User: How can a small protein grip a surface where oily and aromatic side chains sit among charged ones, given that burying a charge without a partner is costly? The site spans strands and loops of a DUF6527 family protein, and the design is an 84-residue helical minibinder.

Target: MKRLRQWWNRWLVFTGQRLPSYSYQYVSDFPDARQVHTVYLLGKPGREWLVGFLCPCNCGQFIELSLLPTTKPRWKLAVHANEDTVSLRPSVWRTVGCRSHFFLTNGLIKWC

Starting binder: QEEAQDSQVTLLLRLLARVEFLVDRYAEEKNKLGSSELKKIVTDFSKNREKILEAINQNSSPEKYIKILRKYLEEFRARFRQRA

The two are predicted to dock like this:
């Protein structure tokens, strides 16, 4: 069931009927060659500290967001292992550069 | 929520993740790596880990802990290079 759903979603993205979905990858450090539509997670499952991903506007900026509860700002991460996606709350609002403002929910970008 | 690029906080978190990875590798391979210096570093890191997280949260002495974590990484690189 999971492989059939993933294959169907990739086919829908290929045909233009569905937007690309962000997947996630646990890493020991952020790679130099960063993949689009991939959320890199630093830390351990259930104890993630930092997320990083390329800005969805395609400006080339790499966004790094703290997950630690006592930092300001901080975000909450949800990992949806069955769907191979993630969510972040609250929204991300870049105050410089491209000034993008969006939610990442179930792997999909929702622009504000 | 506005993205505030706190470069000292993100740098500390990245260094902490790198040291944690190497400590895990040391625990898996300690019969092969066997260094008493690495054991001391792992022990010292274990004592400092909670202090480093607290310092990140309170934004207190970030340069101090950046130096400490970089020293740990340098010692790990030196020992891994000796065995390569």
């Amino acid at each position: 069931m999971k492989r059939l759903r993933q294959w169907w979603n990739r086919w829908l993205v290929f045909t233009g009927q569905r937007l690309p979905s962000y997947s996630y990858q646990y890493v020991s450090d952020f790679p130099d060659a960063r993949q689009v539509h991939t959320v890199y997670l630093l830390g351990k499952p259930g104890r993630e500290w930092l997320v990083g991903f390329l800005c969805p506007c395609n400006c080339g900026q790499f966004i790094e967001l703290s997950l630690l509860p006592t930092t300001k700002p901080r975000w909450k991460l949800a990992v949806h292992a069955n769907e191979d996606t993630v969510s972040l709350r609250p929204s991300v609002w870049r105050t410089v550069g491209c000034r993008s403002h969006f939610f990442l929910t179930n792997g999909l970008i929702k622009w504000c | 929520q506005e993205e505030a690029q706190d470069s000292q906080v993100t740098l500390l978190l990245r260094l902490l993740a790198r040291v944690e990875f190497l400590v895990d590798r040391y625990a898996e391979e300690k019969n092969k790596l066997g260094s008493s210096e690495l054991k001391k570093i792992v022990t010292d890191f274990s004592k400092n880990r909670e202090k480093i997280l607290e310092a990140i949260n309170q934004n207190s002495s970030p340069e101090k802990y950046i130096k400490i974590l970089r020293k740990y990484l340098e010692e790990f690189r030196a020992r891994f290079r000796q065995r390569a």

Advisor: It has to match shape and charge together. Every structure and outcome here is computed, and none is measured.

User: Sort the variant with Leu13Ile and Arg18Ile into one of three bins: stronger binder, weaker binder, or no change.

Advisor: A much stronger binder, by prediction. The start has no reliable docking position. Now, on helix 1, Ile13 nestles against target Trp49, Leu50 and Leu68, while Ile18 rests on target Asp29. Isoleucine plausibly suits that hydrophobic patch, though the two edits share the credit. This variant becomes the template, the design that further edits build on.

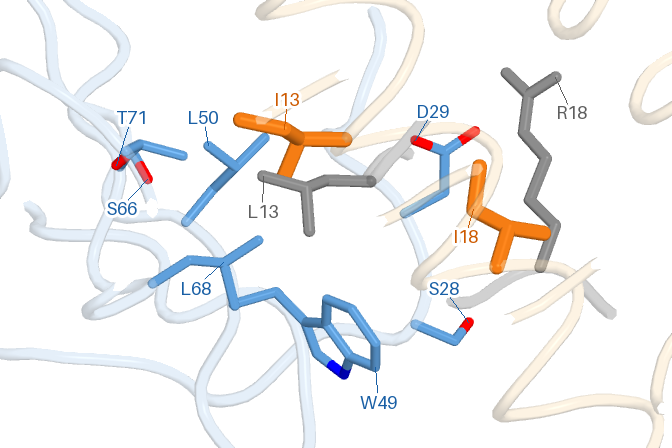
Leu13Ile and Arg18Ile near target Asp29, Trp49, Leu50 and Leu68, with old side chains gray, new ones orange and target residues blue. The close-ups each come from a single predicted structure, whose polar contacts are dashed; some don't hold up in repeat predictions, and the text doesn't count them.

User: Is the Ile13Phe and Glu20Leu variant a weaker or stronger partner?

Advisor: Far weaker, the prediction suggests, with no dependable pose. Phenylalanine may crowd the patch that Ile13 fits, but helix 1 also loses the charge of Glu20, which grazes target Trp49. Either could be responsible.

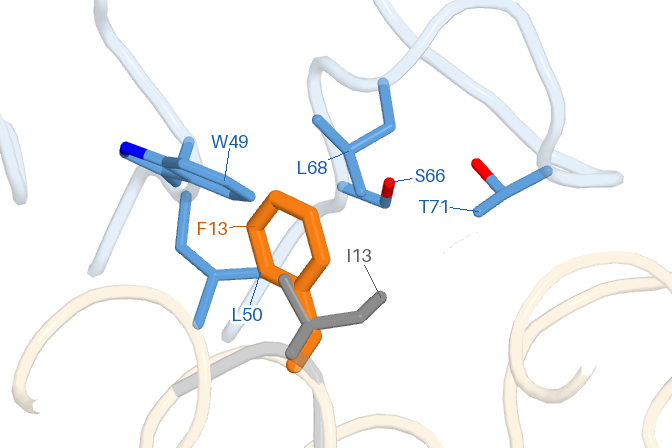
Ile13Phe laid onto the template's pose, near target Trp49, Leu50 and Leu68.

User: Does binding survive Ile13Val and Arg49Trp intact?

Advisor: No, predicted binding weakens sharply, and the docking becomes uncertain. Valine offers the patch one carbon fewer, while on helix 2 a bulky ring replaces binder Arg49, which only brushes target Trp49. The effects cannot be separated.

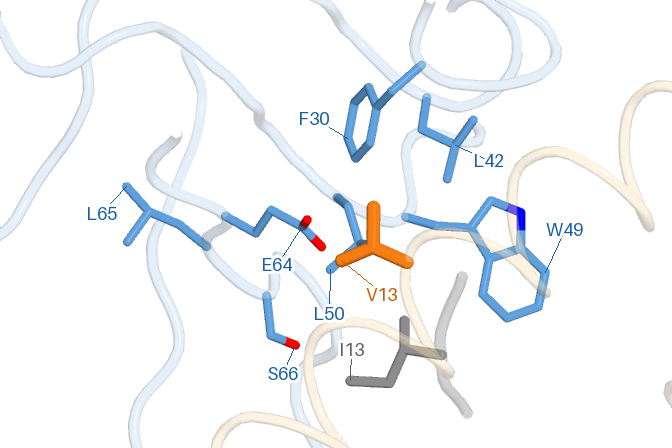
Ile13Val laid onto the template's pose, near target Leu42, Trp49 and Leu50.

User: What does Glu20Trp do to the strength of the complex?

Advisor: It greatly weakens the modelled complex, leaving no clear pose. Glutamate's glancing contact with target Trp49 does little to explain this. Perhaps the ring is too large, or the charge matters.

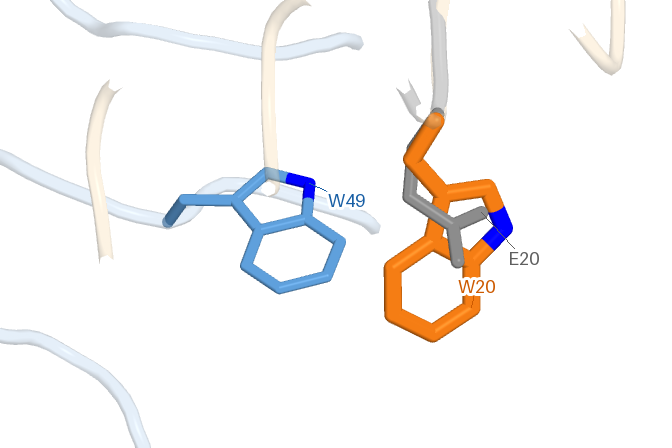
Glu20Trp laid onto the template's pose, beside target Trp49.

User: Where does Arg14Tyr belong: stronger, weaker or unchanged?

Advisor: Predicted much weaker, with no settled placement. Arg14 on helix 1 forms a salt bridge with target Asp29 and lies against Phe30, Leu42 and Leu50, despite the target's positive Arg34 nearby. Tyrosine could supply packing but cannot supply the charge.

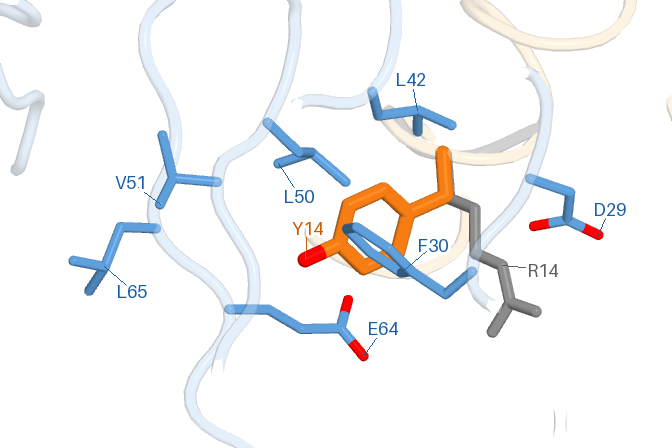
Arg14Tyr laid onto the template's pose, near target Asp29, Phe30, Leu42 and Leu50.

User: Does Glu20Tyr make a weaker or stronger partner?

Advisor: A far weaker one is expected, again without reliable docking. Both aromatic replacements for glutamate fare badly, so being near target Trp49 seems insufficient reason to add a ring.

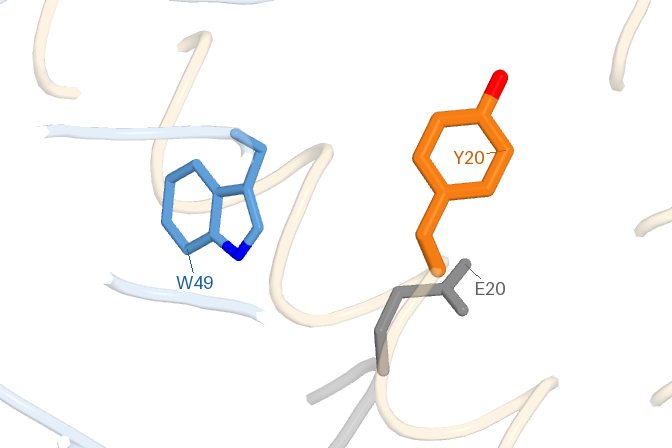
Glu20Tyr beside target Trp49.

User: Does binding come through Asp24Gln intact?

Advisor: No, it is predicted to weaken. Asp24 on helix 1 makes a salt bridge with target Lys44, whereas neutral glutamine only skims target Lys44 and Arg47. This basic patch apparently prefers an acid.

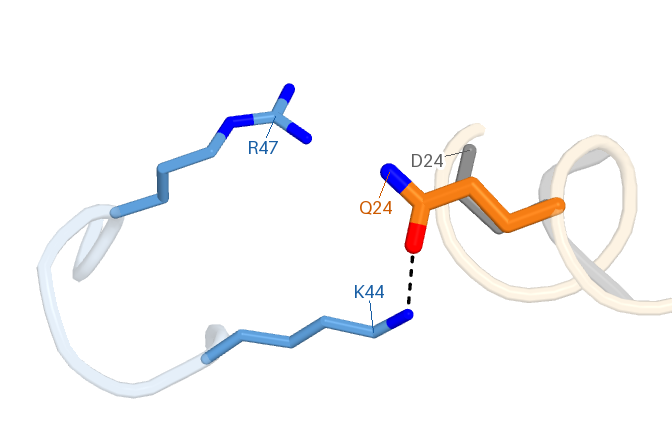
Asp24Gln near target Lys44 and Arg47.

User: What do Glu2Asn, Ala4Gln and Gln5Leu do to the complex?

Advisor: They strengthen it in the prediction, and all three enter the template. In the binder's opening loop, Leu5 gives up glutamine's hydrogen bond to the target Pro73 backbone, but keeps the packing there and adds target Thr71. Gln4 lightly reaches more of the target than alanine, Asn2 reaches less than glutamate, and the unedited Gln1 settles against target Trp93. Better loop packing may explain the joint gain.

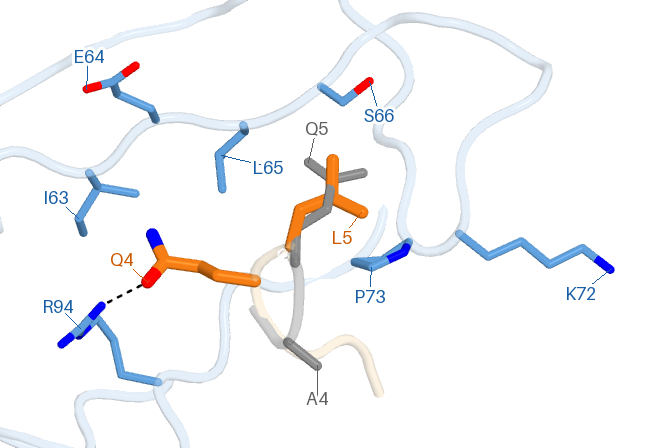
Gln5Leu and Ala4Gln near target Glu64, Leu65, Pro73 and Arg94.

User: Which bin takes Ile13Leu: stronger, weaker or unchanged?

Advisor: Much weaker, as computed. The pose holding Ile13 against target Trp49, Leu50 and Leu68 is no longer dependable. Leucine has the same size and similar greasiness, so where the side chain branches appears to matter.

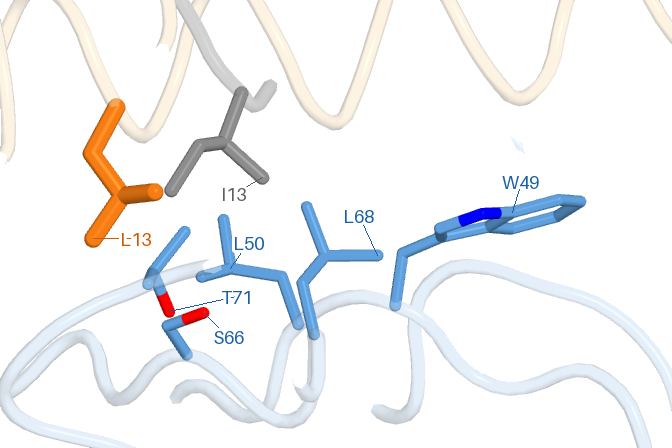
Ile13Leu near target Trp49, Leu50 and Leu68.

User: Is the variant with Glu3Ala, Gln4Met and Arg77Gly a weaker or stronger partner?

Advisor: Far weaker by prediction, with no convincing placement. Binder Glu3 and Gln4 only brush the target around Pro73, Trp75 and Trp93, and Arg77 grazes target Asp29, so the contacts hardly explain it. Glycine might destabilize helix 3, but no edit is isolated.

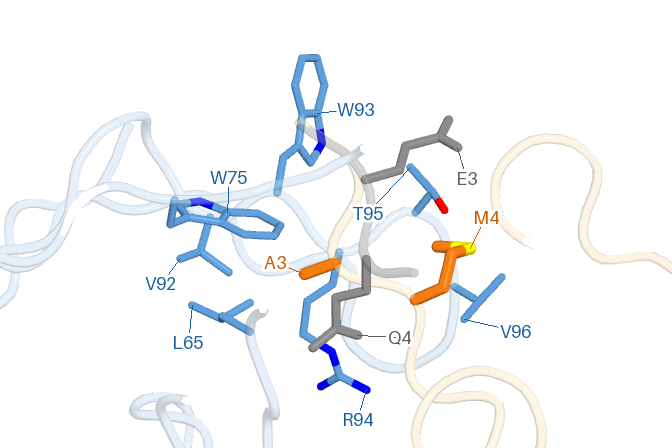
Gln4Met and Glu3Ala near target Trp75, Trp93, Arg94 and Thr95.

User: Does binding survive Glu3Gln, Leu5Asn and Ala78Glu?

Advisor: Yes, predicted binding is about the same, and the template stays as it is. Gln3 leans on target Thr95. Asn5 loses leucine's packing with target Thr71 but stays against Pro73 and hydrogen bonds to the Ser66 and Pro73 backbones. Target Leu50 meets binder Thr10 instead of Arg14, and position 78 on helix 3 makes no lasting contact either way. Gains and losses may cancel.

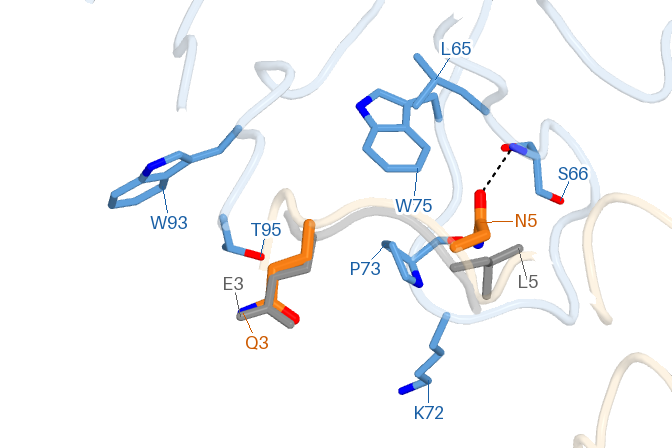
Leu5Asn and Glu3Gln near target Ser66, Pro73 and Thr95.

User: How do Glu3Met and Ile13Val affect the strength of the complex?

Advisor: They weaken the computed complex. Val13 keeps target Leu50 and Leu68 but loses Trp49, while Met3 makes only faint contacts, as glutamate does. Binder Arg14 also leaves target Leu42, and Asp24 loses its salt bridge with target Lys44. Valine may be too short to seat the helix, although Met3 could contribute.

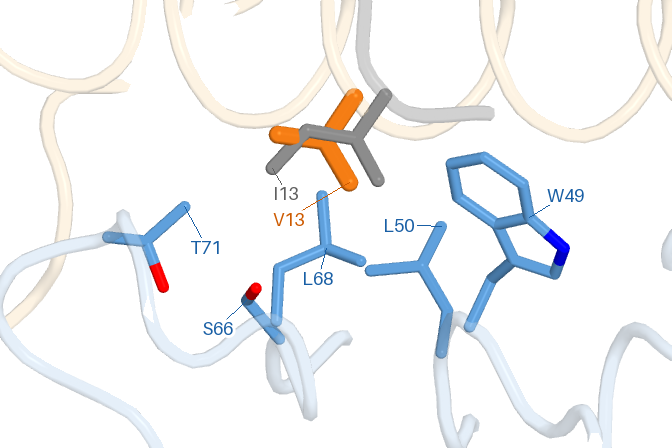
Ile13Val near target Trp49, Leu50 and Leu68.

User: Sort Arg14Lys with Arg49Ala: stronger, weaker or unchanged?

Advisor: Much weaker in the prediction, with uncertain docking. Lysine keeps the charge but lacks arginine's flat, hydrogen-bonding head, which may suit target Asp29 and Phe30. Losing binder Arg49's light touch on target Trp49 could also matter.

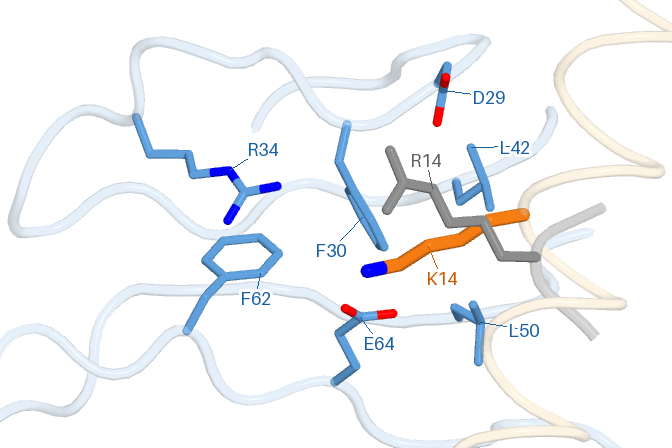
Arg14Lys laid onto the template's pose, near target Asp29, Phe30, Arg34 and Leu42.

User: Is the Thr10Leu variant a weaker or stronger partner?

Advisor: Stronger, the model suggests, and it becomes the template. Both side chains lie against target Glu64, so no new partner explains the gain. Leucine may cover that glutamate's carbon stem better, or steady helix 1, since it favors helices more than threonine does.

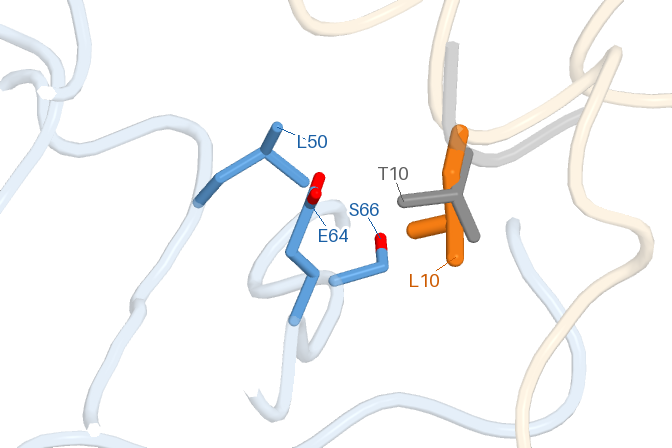
Thr10Leu near target Leu50, Glu64 and Ser66.

User: Does binding withstand Arg14Met?

Advisor: No, predicted binding falls steeply and no pose is reliable. Methionine could imitate arginine's packing against target Phe30 and Leu42, and it removes the like charge near Arg34, but it cannot pair with Asp29. Packing alone seems inadequate.

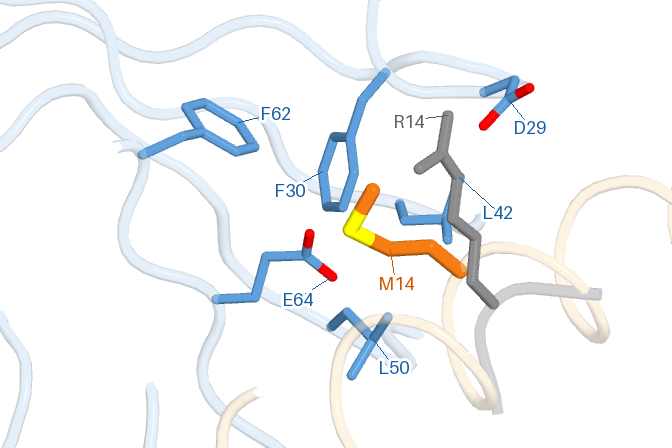
Arg14Met laid onto the template's pose, near target Asp29, Phe30 and Leu42.

User: What do Glu3Gln and Asn57Ala do to the strength of the complex?

Advisor: They are predicted to strengthen it, and both are kept. Gln3 still skims target Pro73, Trp75 and Thr95 but leaves Trp93. On helix 2, Ala57 gives up asparagine's hydrogen bond and packing with target Thr70, retaining a faint touch. These contacts do not explain the improvement.

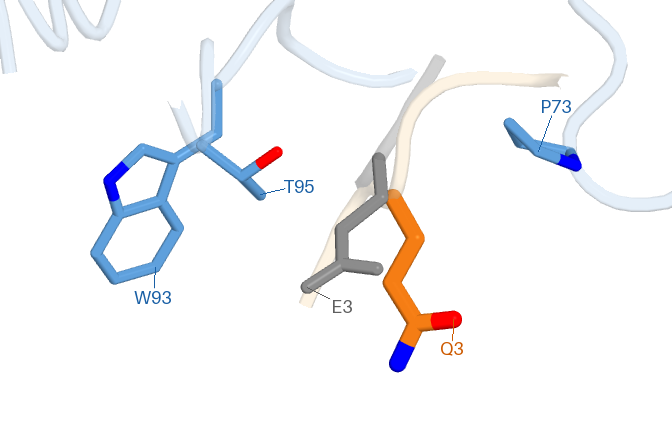
Glu3Gln near target Pro73, Trp93 and Thr95.

User: Which design is best overall?

Advisor: That variant, with a confidently modelled interface and far stronger predicted binding than the start. It carries Glu2Asn, Glu3Gln, Ala4Gln, Gln5Leu, Thr10Leu, Leu13Ile, Arg18Ile and Asn57Ala.

Final binder: QNQQLDSQVLLLIRLLAIVEFLVDRYAEEKNKLGSSELKKIVTDFSKNREKILEAIAQNSSPEKYIKILRKYLEEFRARFRQRA

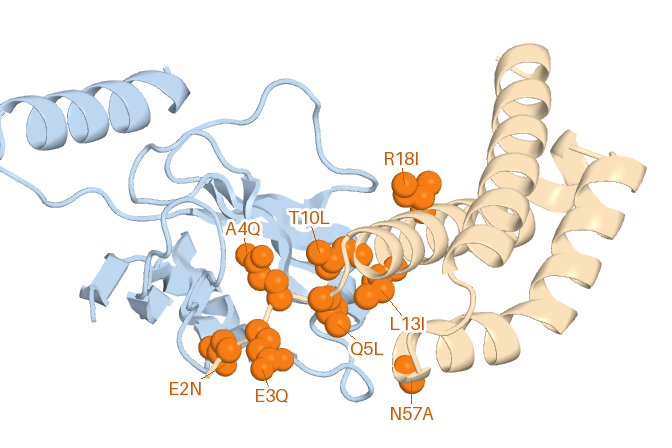
The whole final complex, with the target pale blue, the binder pale orange and side chains that differ from the start as orange spheres.

User: What does this target want from a binder?

Advisor: The predictions favor an interface carried by helix 1. Position 13 calls for isoleucine against target Trp49, Leu50 and Leu68, and position 14 for arginine, pairing with target Asp29 while lying on Phe30 and Leu42. Acids suit positions 20 and 24: in the final model both form salt bridges with target Arg47, and Asp24 also with Lys44.

Around these, the binder's nonpolar Leu10, Leu16, Ala17, Ile18 and Phe21 add packing. In the opening loop, Gln1 meets target Trp93, Asn2 meets target Trp75 and hydrogen bonds to the Ser91 backbone, and Leu5 covers target Thr71 and Pro73.

The predictions argue against leucine at 13, tyrosine or methionine at 14, aromatic rings at 20 and a neutral amide at 24. Valine or phenylalanine at 13, lysine at 14, leucine at 20 and glycine at 77 are also suspect, though each appears only alongside other edits.